The target is a phage tail assembly chaperone-like domain-containing protein from Pseudomonas.

Target sequence: MFYFSATDGFLSSKIHGKNIPADAVKITDQVYADLLIAQNSGQLIQLNADGVPVAVAAPGPTDEQLAITERAWRDQALSVAIGLRDRHRDQLEIDAPTTLSGEQFKELLQYMQTLRDWPQSSGFPHTGRPSVPAWMADE

Starting nanobody, numbered sequentially along the chain: QLQLVESGGGLVQAGGSLRLSCTASGSSDVMGWFRQGPGKEREFVAVILFDTDSTYYVDSVKGRFTISRDNAKNTLYLQMNSLKSEDTAVYYCAALGQSRNQSSYWGKGTRVTVSS

All structures and outcomes here are computed predictions, and none has been confirmed by experiment.

Problem: The starting nanobody serves as the working design. It has no reliable predicted placement on the target, so its contacts are unknown. What happens with the swaps V30L and S99Y?

Solution: The candidate underperforms in silico and is set aside. Both side chains grow, but the placement stays uncertain, leaving no contacts to explain the decline.

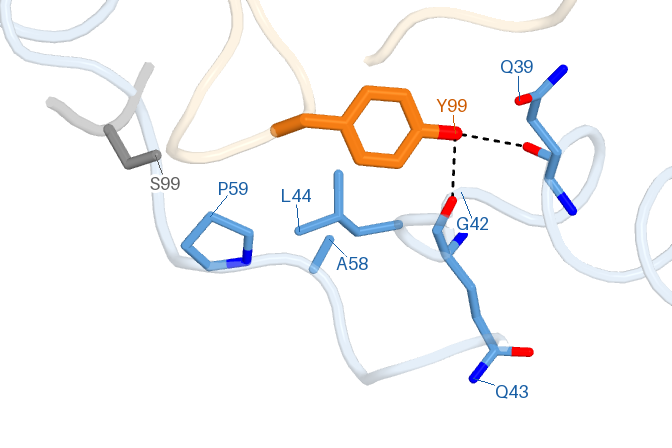
S99Y is shown near target Q39, Q43 and L44, with the earlier binder overlaid on the new pose, the old side chain gray, the new one orange and target residues blue. Dashes in these pictures mark polar contacts in a single prediction; the discussion ignores those that don't recur across predictions.

Problem: Y56V trades a binder tyrosine, whose partners are unknown, for a small branched side chain. How does it compare?

Solution: The prediction is essentially unchanged, and Y56 stays. This candidate also lacks a dependable pose.

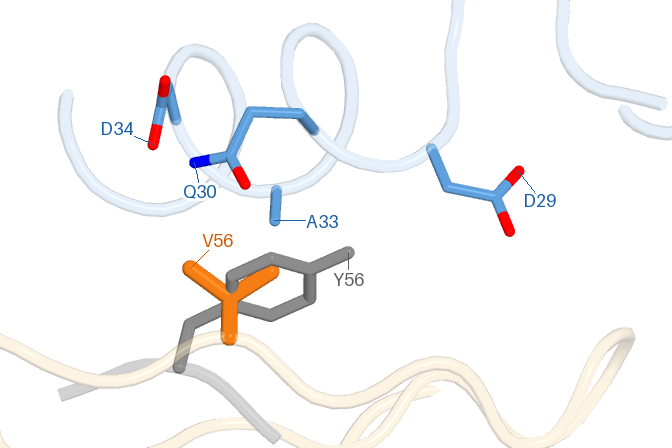
Y56V is shown with target D29, Q30, A33 and D34.

Problem: V30L and V47L lengthen two binder valines, neither with established contacts. What is the effect?

Solution: A weaker binder is expected, so both valines remain. The docking is too uncertain to suggest a cause, and neither swap can be blamed alone.

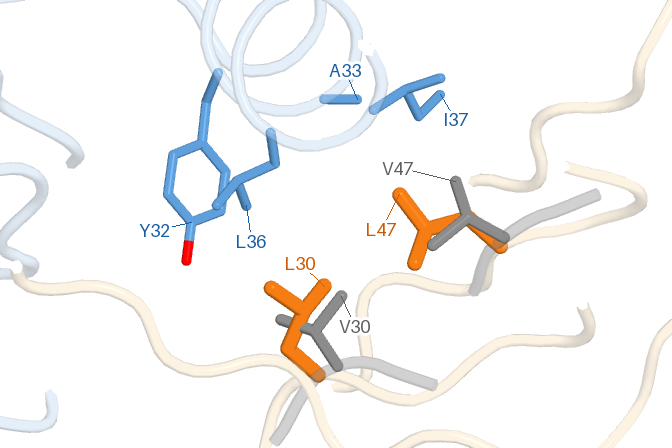
V30L and V47L appear beside target Y32, A33, L36 and I37.

Problem: Y56F keeps the ring of binder Y56, still without known partners, and removes its hydroxyl. How does this candidate fare?

Solution: It outperforms the start in silico and becomes the working design. A credible pose now emerges, with F56 lying against D29, Q30 and A33 on a target helix. Since valine brought no gain, losing the hydroxyl seems insufficient by itself: this patch probably suits a flat, nonpolar ring.

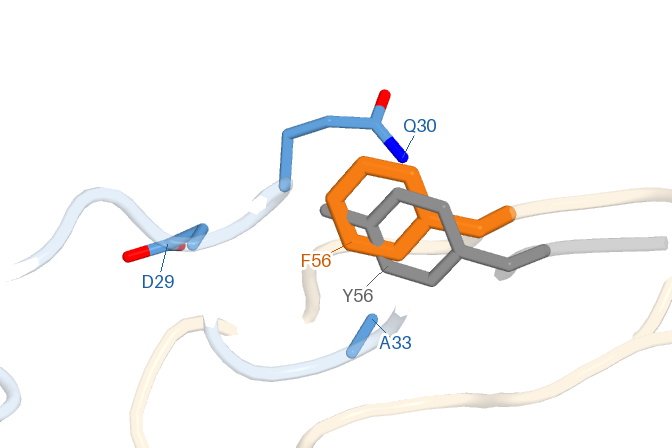
Y56F is drawn with target D29, Q30 and A33.

Problem: Binder D51 rests against target F2 and K14, hydrogen bonds to S12 and uses its backbone to bond to K14. Binder S99 has no consistent partner. What do D51E and S99R do together?

Solution: The pair is expected to give a stronger binder, and both swaps carry forward. E51 keeps the packing and the S12 bond, though not the backbone bond, while R99 hydrogen bonds to target H16. Longer polar side chains may reach their partners more easily, but the contributions cannot be separated.

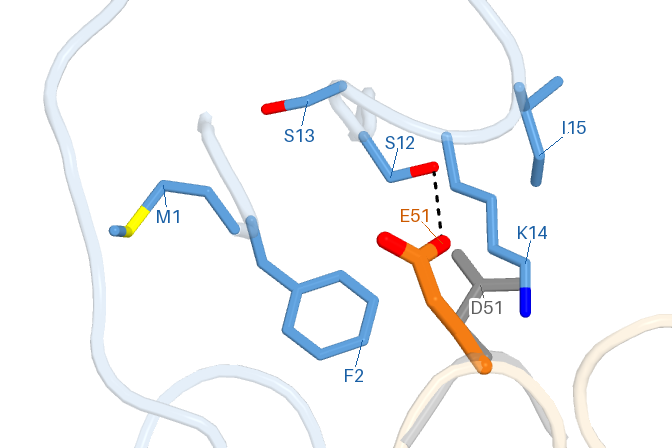
D51E is shown among target F2, S12, K14 and I15.

Problem: Binder R100 donates a hydrogen bond to the backbone of A6, in a target loop. What follows from R100P?

Solution: The candidate comes out about level, and R100 is retained. Proline sits against target G9, while binder D29 leaves target I15 and binder Q98 loses its backbone pairing with target F10. The new packing or proline's rigidity may offset these losses.

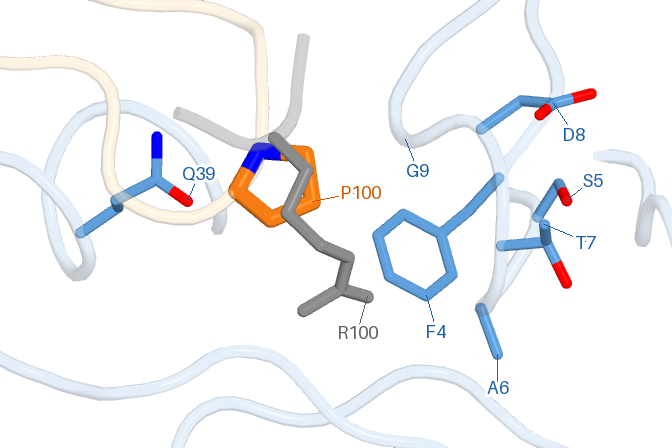
R100P appears alongside target A6, T7, D8 and G9.

Problem: F56M puts a flexible chain in place of the binder ring that covers target D29, Q30 and A33. How does the prediction respond?

Solution: Methionine underperforms in silico, so F56 stays. M56 meets the same residues, perhaps less snugly than a rigid ring. Elsewhere, bonds form to the target backbone at T7 and K14, but the F10 pairing disappears, as does packing against target I15 and N40.

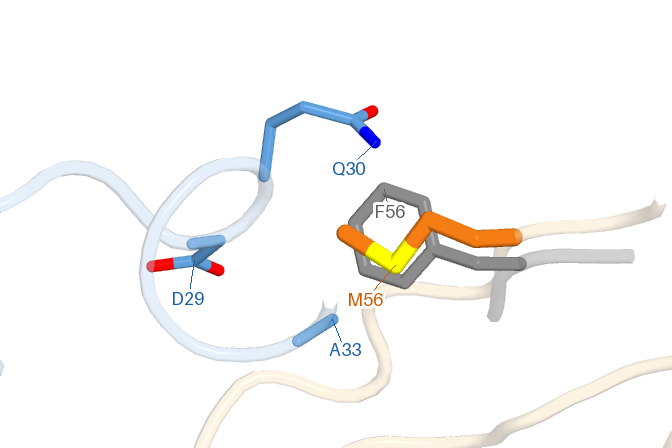
F56M is shown next to target D29, Q30 and A33.

Problem: Binder T52 touches target F2 and D29 and hydrogen bonds to the latter. Binder Q98 pairs backbone to backbone with target F10 and hydrogen bonds to Y32. What comes of T52N with Q98I?

Solution: There is no appreciable change, and neither swap is kept. N52 still meets F2 but lets go of target D29, as does binder S54. I98 preserves the F10 pairing and exchanges the Y32 bond for packing against target L36. A gain at one position could be masking a loss at the other.

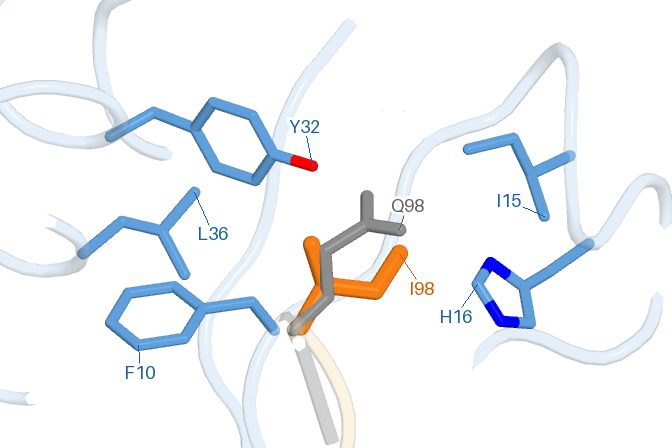
Q98I is drawn with target F10, I15, Y32 and L36.

Problem: Binder V47 only grazes target A33 and I37, while T52 nestles against target F2 and D29, bonding to the aspartate. How do V47I and T52W fare?

Solution: This candidate is expected to be a weaker binder and is dropped. The nanobody moves to another surface, with I47 against target I68 and W52 against W73, Q76 and A77. Tryptophan may be too bulky for the original site, although its effect is not isolated.

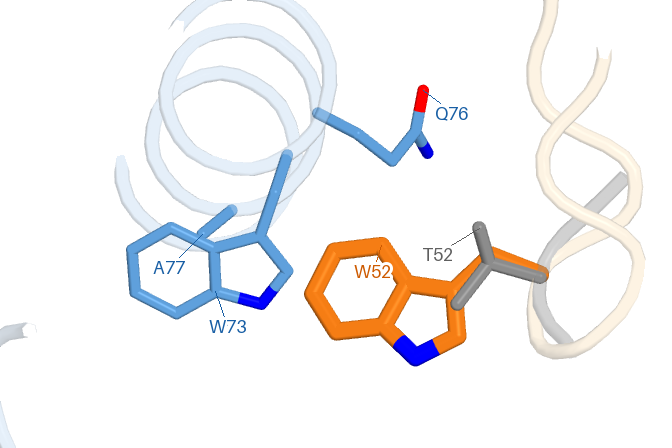
T52W is shown with target W73, Q76 and A77, with the earlier binder superimposed on the new pose.

Problem: V47T replaces a methyl group with a hydroxyl where the binder lightly brushes target A33 and I37. What is the result?

Solution: It underperforms in silico by a wide margin, and valine stays. T47 makes the same faint contact, and binder R100 even adds bonds to the target backbone at T7 and D8, so the contacts do not account for the drop. One possibility is that the hydroxyl loses water beside these nonpolar residues without finding a new partner.

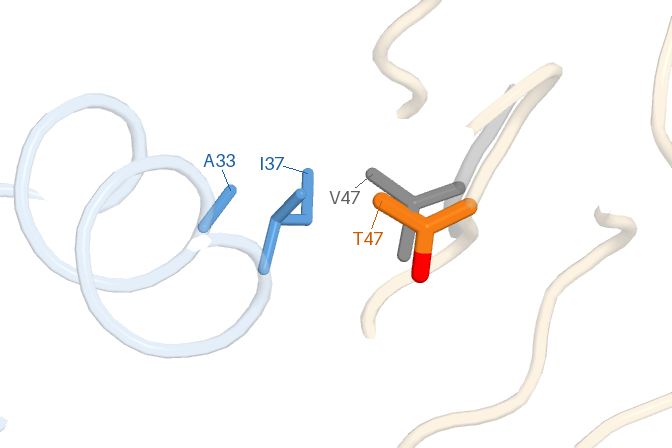
V47T appears beside target A33 and I37.

Problem: F56W enlarges the binder ring resting on target D29, Q30 and A33. How does it compare with phenylalanine?

Solution: A much weaker binder is expected, so the working design stands. W56 reaches the same residues, but binder L49 and T52 lose their hold on target D29, including the threonine's hydrogen bond. The larger ring plausibly pushes its neighbors off the helix, at a cost that a new salt bridge from binder R99 to target D8 does not repay.

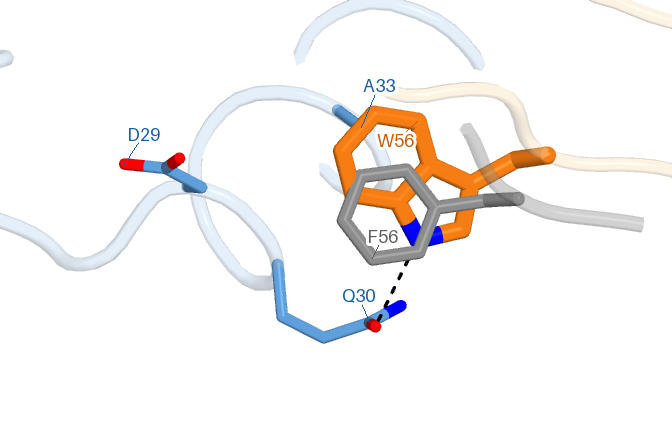
F56W is drawn against target D29, Q30 and A33.

Problem: Binder Q98 bonds to target Y32 through its side chain and to F10 through its backbone. What does Q98V do?

Solution: Valine outperforms glutamine in silico and joins the working design. It gives up both bonds and settles against target L36. Binder L49 gains contact with target A33 and E51 bonds to the backbone of target K14, while binder V30 leaves target Y32. A compact hydrophobic group probably suits the leucine surface. Isoleucine might too, but it appears only in company with T52N.

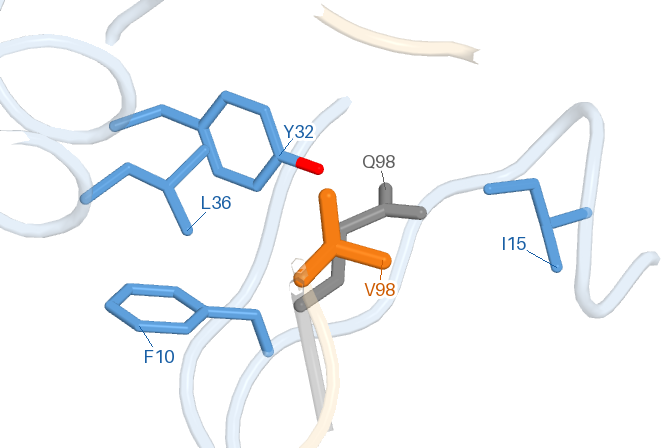
Q98V is shown with target F10, I15, Y32 and L36.

Problem: With V98 in place, binder F56 still lies on target D29, Q30 and A33. What does F56W do in this setting?

Solution: It again underperforms heavily in silico and is discarded. W56 keeps those partners, and bonds to target F10 and H16 return, but binder T52 and S54 no longer sit against target D29. Both tryptophan candidates loosen contacts with this aspartate, which supports crowding as the cause.

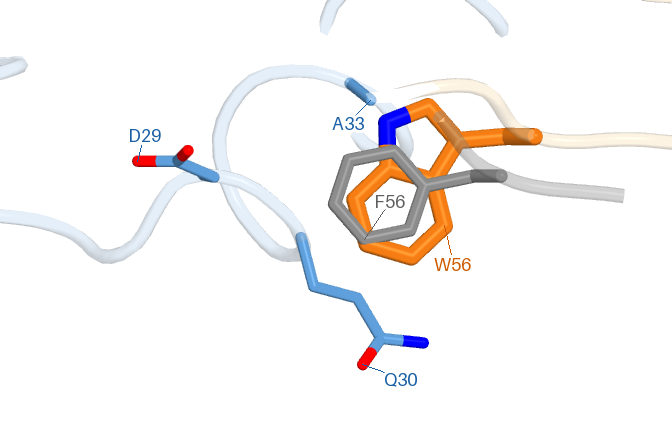
F56W in the V98 background appears with target D29, Q30 and A33.

Problem: V98R introduces a long, charged side chain where binder valine meets target L36. How does the candidate do?

Solution: It is expected to be a weaker binder, and V98 remains. Arginine also lies against L36. Binder V30 regains target Y32, but E51 loses its bond to the target K14 backbone. Touching L36 is apparently not enough, and a charge may be poorly accommodated beside it.

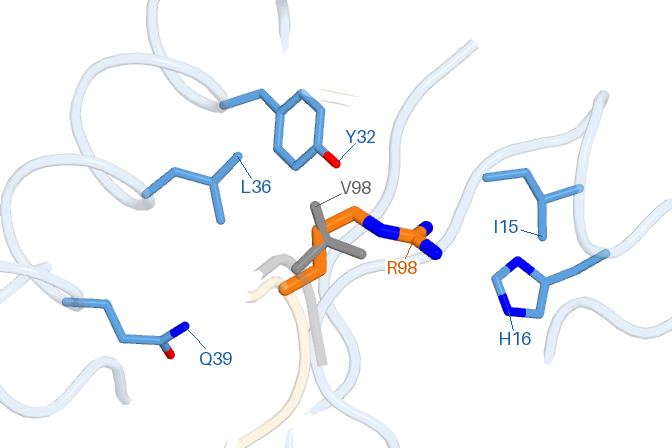
V98R is drawn among target I15, H16, Y32, L36 and Q39.

Problem: The binder's own D29 leans on target I15, and binder L49 fits among target F2, D29, Y32 and A33. What happens with D29I and L49R?

Solution: The candidate underperforms severely in silico and can no longer be placed reliably, so neither swap is adopted. Arginine may disrupt the largely nonpolar seat of L49, though D29I could also contribute.

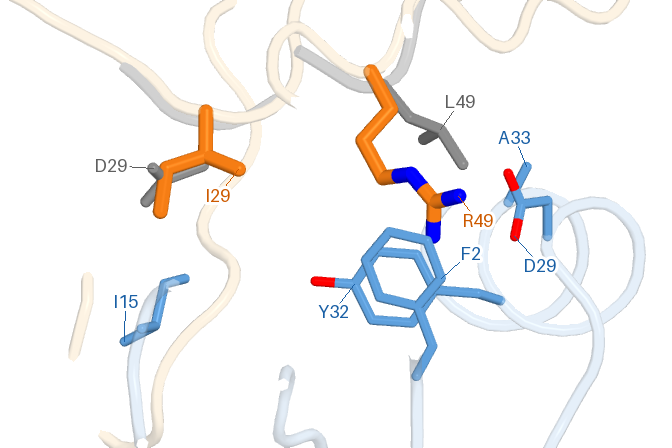
L49R and D29I are shown near target F2, I15, D29, Y32 and A33, with the candidate overlaid on the working design's pose.

The best design of the series carries D51E, Y56F, Q98V and S99R. It far outperforms the start in silico, and its interface is predicted with moderate confidence.

Final sequence: QLQLVESGGGLVQAGGSLRLSCTASGSSDVMGWFRQGPGKEREFVAVILFETDSTFYVDSVKGRFTISRDNAKNTLYLQMNSLKSEDTAVYYCAALGVRRNQSSYWGKGTRVTVSS

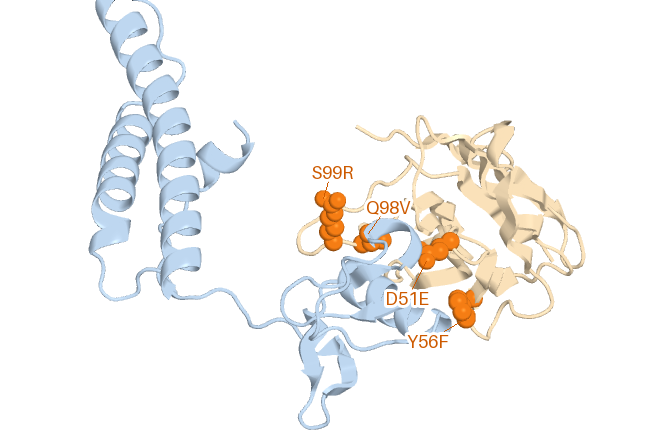
The whole final complex shows the target in pale blue, the binder in pale orange and the side chains that differ from the start as orange spheres.

The predictions favor a binder that lays closely sized nonpolar side chains along the target's helical face from D29 to I37. Binder position 56 does best with phenylalanine, ahead of tyrosine, valine, methionine and tryptophan. Valine suits position 47 beside target I37 and position 98 beside target L36, which binder V30 also touches. Binder L49 spans target F2 and the helix, while F44 adds contact with target I37.

Polar contacts surround this core. Binder T52 and S54 hydrogen bond to target D29, E51 to target S12 and the K14 backbone, and S104 to target N40, against which binder L96 rests. E51 is favored together with R99, although that arginine has no steady contact in the final model. Binder R100 bonds to the backbone of target A6, but its position also tolerates proline.

The predictions argue against extra bulk at binder position 56, a hydroxyl at 47 and arginine at 98. Less certainly, because they come from paired swaps, they also disfavor leucine at 30, arginine at 49 and tryptophan at 52.